Designing a minibinder for a Flavobacteriaceae lipocalin-like protein

How can a small helical protein grip a surface where greasy and charged side chains lie side by side? That is the problem posed by this site on a lipocalin-like domain-containing protein from Flavobacteriaceae. Its helices and loops mix leucines and aromatic rings with many acidic groups, and a partner has to cover the former without stranding the latter away from water.

Target sequence: MKIKFLLLFLATGLFFSCSSDSDDDNSKEDSIVGVWQAYELKVNNDTASDDEKNARDLLAYLTAKECYVLSFEFKADLTVTIENSVEYLERDGFDIPCPTEKDTETTVYVYADGTLTYTDEDQQEISVDVTIDGDIMTVDAADLDIPNLSAGGQLLFKRK

Starting binder, 81 residues: QESRAEREERRRRWREGNETMVEIFRELLRDVGRDLIRGRRELEEYIETEGVVDEEEAERMLRQFEEDNEPLIRIIFGGNQ

The predicted pose of the binder on its target:
Amino acid sequence: MKIKFLLLFLATGLFFSCSSDSDDDNSKEDSIVGVWQAYELKVNNDTASDDEKNARDLLAYLTAKECYVLSFEFKADLTVTIENSVEYLERDGFDIPCPTEKDTETTVYVYADGTLTYTDEDQQEISVDVTIDGDIMTVDAADLDIPNLSAGGQLLFKRK
Amino acid sequence: QESRAEREERRRRWREGNETMVEIFRELLRDVGRDLIRGRRELEEYIETEGVVDEEEAERMLRQFEEDNEPLIRIIFGGNQ
Repeated sequence: MKIKFLLLFLATGLFFSCSSDSDDDNSKEDSIVGVWQAYELKVNNDTASDDEKNARDLLAYLTAKECYVLSFEFKADLTVTIENSVEYLERDGFDIPCPTEKDTETTVYVYADGTLTYTDEDQQEISVDVTIDGDIMTVDAADLDIPNLSAGGQLLFKRK
Repeated sequence: QESRAEREERRRRWREGNETMVEIFRELLRDVGRDLIRGRRELEEYIETEGVVDEEEAERMLRQFEEDNEPLIRIIFGGNQ
């Protein structure tokens, strides 16, 4: 009896492995692993402030010239590297050039059940809801349930 | 298991991050807007001082300034034009 249960347990384990092998198995799985660049800020035009709408439009301007000021690299070893150039944006006459300086930080992350958790530079744990659909990662502001701030805002990242 | 208080703090920190980016973008756009206003005024003064008497040429110079800077002019001044 014990030997039969052990063999069935091993066969079940192999079955799960075989299922994983044959499923989809394309490199297009909805894995968080990879490099992601913020490219679009969606706002609710009915409830968003003028500053939020202008931020949407400025991020689109930067994206149109292939300038990405916020990016994440998630590695399979559960480290994430965050590159942030937002504070290095400066005007140059009538233009906003793409900055060459960035703040870089590497920390640990957990992504489970649609929730990304990582530690920020102030040693505080940040958790956000994250949806991945192919090459698009969406940070959903639905959990930001404050009417004037969470007006349906979403930050969209594309997989590099 | 995340408590209600922990969820509320998580949401607060996310909002603060987003507002910081929005605030930086706001100040940046205000600064560019001031530069655009001054730049157009300087072009108008140049047209008057250097004697650009052909009205069509003067208008073309101002239109070219607006076209050269159109993406940011649209963002800063243009909502519903």

Every structure and binding outcome described here is computed, and none has been measured. Each variant is made from the best design so far and compared with it.

1. The first variant is p.Leu72Gln/p.Ile75Leu, in the binder's third helix. Leu72 rests against the target's Tyr61, Asp95 and Ile96, and Ile75 against its Asp57 and Tyr61. Can this pair be regarded as beneficial for engaging the target? No, it is predicted to be highly detrimental. No reliable bound arrangement emerges, so there are no new contacts to inspect. A polar glutamine may suit the hydrophobic patch poorly, but its effect cannot be separated from the change of shape at position 75.

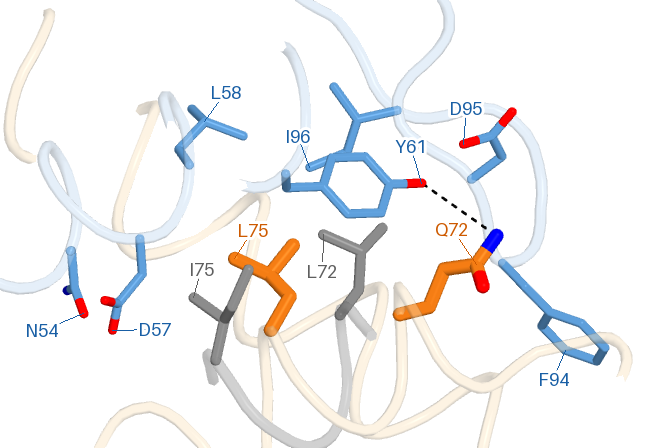
The p.Leu72Gln/p.Ile75Leu edits near target Asp57, Tyr61 and Ile96, with old side chains gray, new ones orange and target residues blue. Only one of the repeated predictions is pictured each time, with dashes for its possible hydrogen bonds; the discussion ignores those that don't recur across predictions.

2. In the second helix, p.Arg26Leu replaces an arginine that lies against the target's Asp51 and forms a salt bridge with it. Does this variant hold on more tightly? Seemingly yes, by prediction, and the edit is carried forward. Leu26 still touches Asp51, without the charge pairing, while the binder's Arg10 gains a salt bridge to target Glu125 and a backbone hydrogen bond with Ser127. The old bridge appears dispensable, perhaps because exposed ion pairs compete with water, though the gain may arise elsewhere.

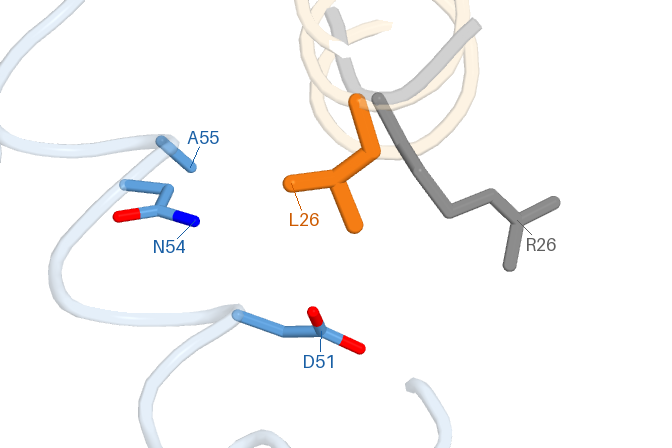
The p.Arg26Leu edit beside target Asp51, Asn54 and Ala55.

3. The edit p.Phe65Tyr adds a hydroxyl to a third-helix ring that packs against the target's Phe94. Is it something I'd regret ordering? Probably, since predicted binding gets much worse. Tyr65 only grazes Phe94, the binder shifts, and its Arg10 loses the contacts it had just gained. A hydroxyl needs both room and a hydrogen-bond partner, and this spot may offer neither.

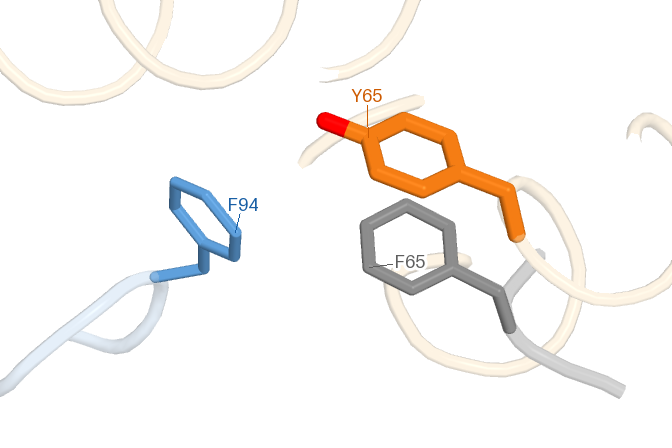
The p.Phe65Tyr edit with target Phe94.

4. Next comes p.Arg11Tyr/p.Ile75Val. Arg11, in the first helix, touches the target's Ser127 and pairs with its Asp129, while Ile75 lies on target Asp57 and Tyr61. Does this variant outperform the best design so far? No, it is predicted to underperform badly, with no trustworthy placement on the target. Tyrosine gives up a charge pair and valine offers less surface for packing, so either or both could be responsible.

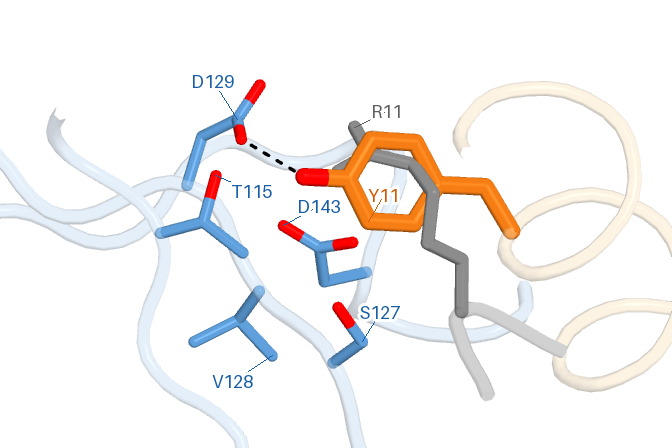
The p.Arg11Tyr edit near target Ser127, Asp129 and Asp143.

5. With p.Val22Thr, a second-helix side chain that contacts the target's Ala55 and Ile146 trades a methyl group for a hydroxyl. Does this reduce binding? Yes, the predicted reduction is large. Thr22 merely brushes target Asn148, and the binder moves, breaking the hold of its Arg10 on Glu125 and Ser127. Because threonine and valine are nearly the same shape, polarity is the likely culprit.

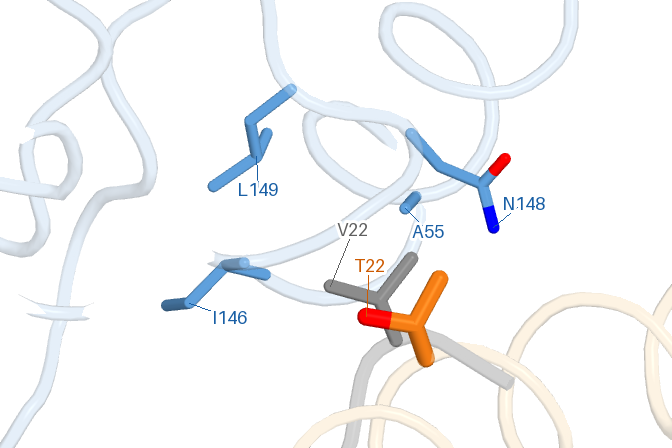
The p.Val22Thr edit among target Ala55, Ile146, Asn148 and Leu149.

6. In the loop before the second helix, p.Glu19Trp replaces a glutamate that touches the target's Asp145 and Ile146, bringing two negative charges close together. Does this weaken the interaction? No, the modelled interaction tightens, and the edit is kept. Trp19 itself makes no lasting contact with the target. Instead the binder settles differently: its Arg10 leaves Glu125 and Ser127, and its Arg7 forms a salt bridge with target Glu90. Relief of charge repulsion is a plausible cause, with no sign that the tryptophan has found a pocket.

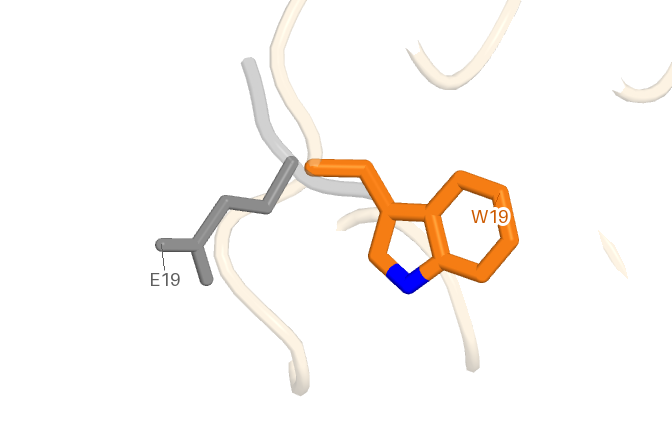
The p.Glu19Trp edit, with the old binder laid onto the new pose and no target residue near enough to draw.

7. The variant p.Trp14Arg/p.Leu72Met alters the first and third helices. Trp14 now leans on the target's Glu87, and Leu72 on its Tyr61 and Asp95. Is this pair beneficial for engagement? No, it is computed to be detrimental. Arg14 hydrogen-bonds to the backbone of target Glu87 and Leu89, but the binder's Arg11 loses its own bond to the Glu87 backbone, so the arginines may compete. Met72 keeps Tyr61 and exchanges Asp95 for Ile96. Neither edit can be blamed alone.

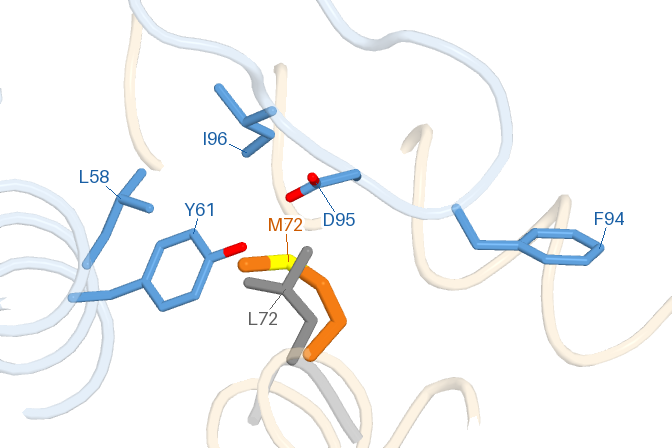
The p.Leu72Met edit near target Tyr61, Asp95 and Ile96.

8. At the binder's N-terminus, p.Glu2Lys reverses the charge of a residue in faint contact with the target's Glu90 and Arg91. Does this variant hold on more tightly? Seemingly not; its predicted grip loosens. Lys2 sits near the similarly charged Arg91, and the binder's Arg11 again loses its hydrogen bond to the Glu87 backbone. Local repulsion probably matters here, even on a largely acidic target.

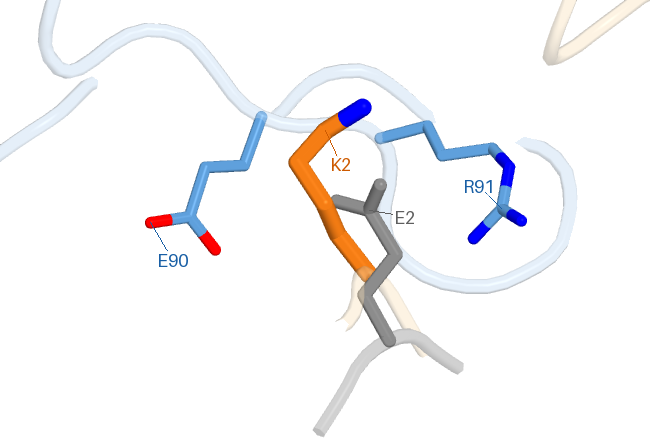
The p.Glu2Lys edit beside target Glu90 and Arg91.

9. In p.Trp14Tyr/p.Leu26Lys, the tryptophan resting on target Glu87 becomes a smaller aromatic, and the leucine touching target Asp51 becomes positively charged. Would I regret ordering this one? No, predicted binding improves, and both edits are carried forward. Lys26 forms a salt bridge with Asp51, while Tyr14 scarcely meets Glu87. The binder's Arg7 gains a bridge to target Glu101, and its Arg11 pairs with Glu87 and hydrogen-bonds to Tyr88. A smaller ring may let these arginines settle better. The credit belongs to the pair, especially as losing a bridge to Asp51 was earlier favorable.

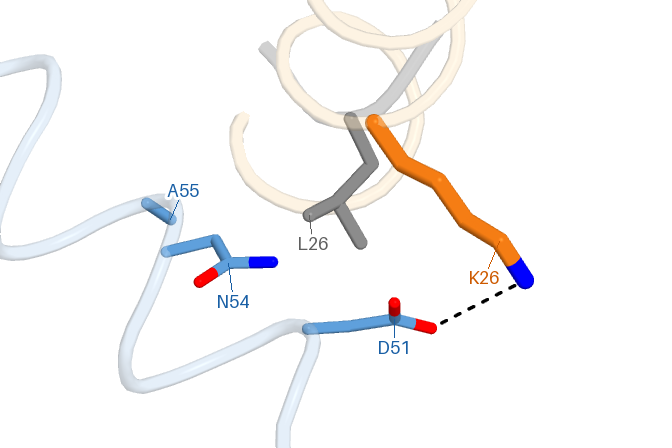
The p.Leu26Lys edit beside target Asp51, Asn54 and Ala55.

10. The edit p.Ile75Thr puts a smaller, polar side chain where the third helix meets the target's Asp57. Does it outperform the best design so far? No, it falls far behind in the prediction. Thr75 still touches Asp57, and although the binder's Arg15 no longer packs against target Glu87, the contacts do little to explain so large a drop. Isoleucine's nonpolar bulk may support the helix, which threonine also favors less.

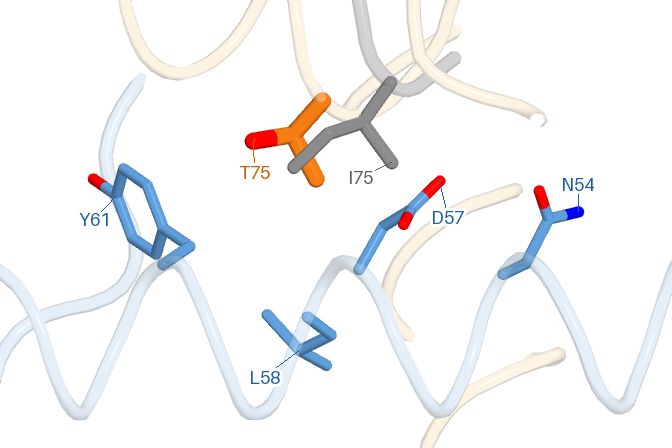
The p.Ile75Thr edit near target Asp57, Leu58 and Tyr61.

11. The variant p.Arg7Tyr/p.Arg10Leu removes two charges from the first helix. Arg7 lies on the target's Tyr88 and pairs with Glu90 and Glu101; Arg10 also pairs with Glu90 and hydrogen-bonds to the Glu87 backbone. Does this reduce binding? Yes, the computed loss is severe. Tyr7 simply rests on Glu90, Leu10 finds no regular partner, and the binder's Arg11 loses its bridge to Glu87. This acidic patch seems to need positive partners, although the share of each edit is unknown.

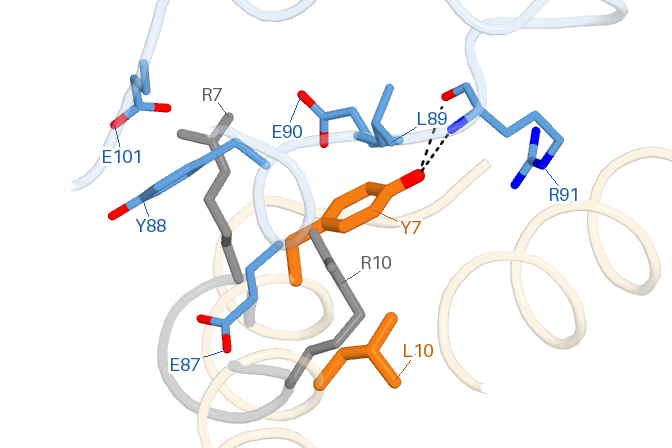
The p.Arg7Tyr/p.Arg10Leu edits near target Glu87, Tyr88, Glu90 and Glu101.

12. Back in the third helix, p.Phe65Met/p.Ile75Tyr changes the ring that meets target Phe94 and the isoleucine that meets target Asp57. Does this weaken the interaction? Yes, greatly, according to a prediction that yields no dependable complex. Methionine lacks a flat aromatic face and tyrosine may be too bulky for position 75, but these remain guesses about edits made together.

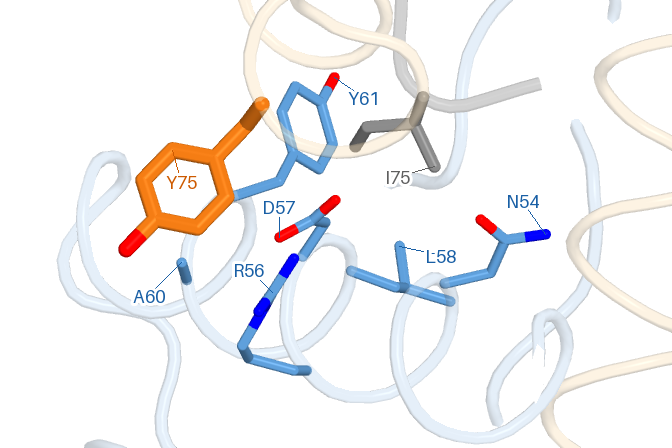
The p.Ile75Tyr edit, with the variant laid onto the earlier design's pose, near target Asp57, Ala60 and Tyr61.

13. The edit p.Val22Ile adds one carbon to a side chain now touching the target's Asp51, Glu52 and Ala55. Can it be regarded as beneficial? No, it is predicted to be inconsequential, and valine stays. Ile22 keeps Asp51 and trades the other contacts for target Asn148 and Leu149. Taken with the threonine result, this suggests that the position tolerates a little extra size more readily than polarity.

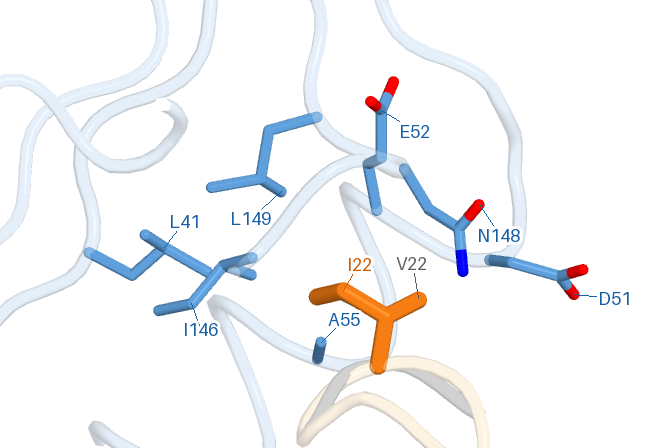
The p.Val22Ile edit among target Asp51, Ala55, Asn148 and Leu149.

14. The edit p.Phe65Tyr returns in a binder that has since changed at positions 14, 19 and 26, with Phe65 still against target Phe94. Does this variant hold on more tightly? Seemingly not; its modelled grip is far looser. Tyr65 again hardly reaches Phe94, and the binder's Gln1 loses a hydrogen bond to target Asp92. The same result in two backgrounds strengthens the inference that the hydroxyl fits poorly.

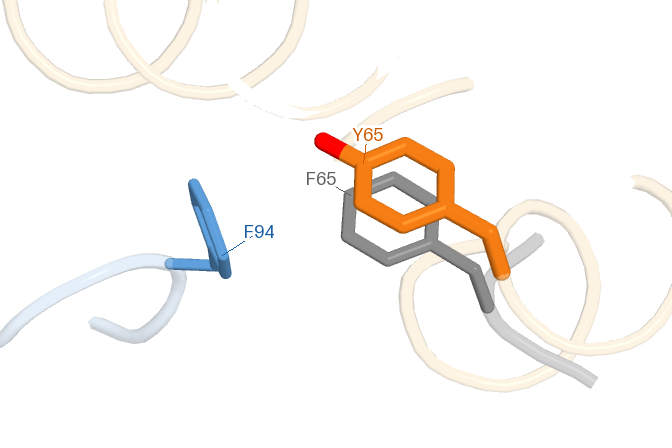
The p.Phe65Tyr edit in the updated binder, with target Phe94.

15. In the second helix, p.Phe25Leu shrinks a side chain nestled among the target's Ala55, Leu58, Leu59 and Leu89. Is it something I'd regret ordering? Probably, as expected binding becomes much worse. Leu25 keeps Ala55 and Leu58 but loses Leu59 and Leu89. Being hydrophobic is apparently not enough, and the full ring seems necessary to span this hollow.

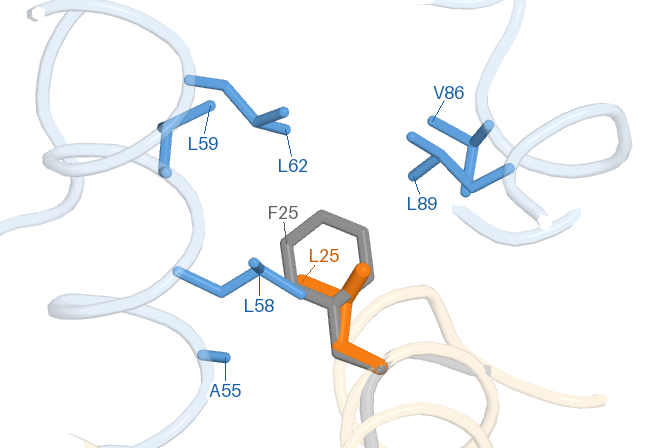
The p.Phe25Leu edit among target Ala55, Leu58, Leu59 and Leu89.

The best design overall is variant 9, which differs from the start by p.Trp14Tyr/p.Glu19Trp/p.Arg26Lys. It is predicted to bind far better than the starting binder, and its interface is modelled with confidence.

Final sequence: QESRAEREERRRRYREGNWTMVEIFKELLRDVGRDLIRGRRELEEYIETEGVVDEEEAERMLRQFEEDNEPLIRIIFGGNQ

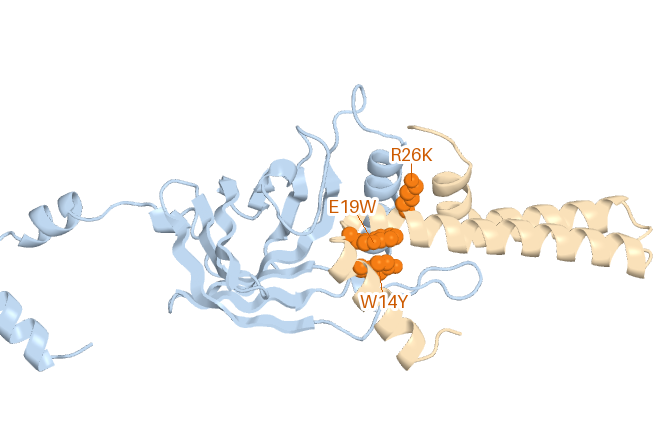
The final complex, with the target pale blue, the binder pale orange and side chains that differ from the start as orange spheres.

What, then, does this target want? The predictions favor a nonpolar core on the binder's second helix, with phenylalanine at 25 against the target's leucines and valine or isoleucine at 22. Binder Leu28, Leu29, Val32 and Leu36 extend that surface, though none was varied. On the third helix, the predictions favor Phe65 against target Phe94 and isoleucine at 75. Leu72, beside target Tyr61 and Ile96, also looks worth keeping, although it was only changed alongside other edits.

Around this core, the predictions favor arginines on the first helix, with binder positions 7, 10, 11 and 15 facing target Glu87, Glu90, Glu101 and Asp103 in the final model. Position 26 accepts leucine, or lysine in company with Tyr14. The things to avoid are hydroxyl-bearing replacements at 22, 65 and 75, a smaller side chain at 25, the joint loss of Arg7 and Arg10, and like charges at close range, as with binder Glu19 near target Asp145 or binder Lys2 near target Arg91.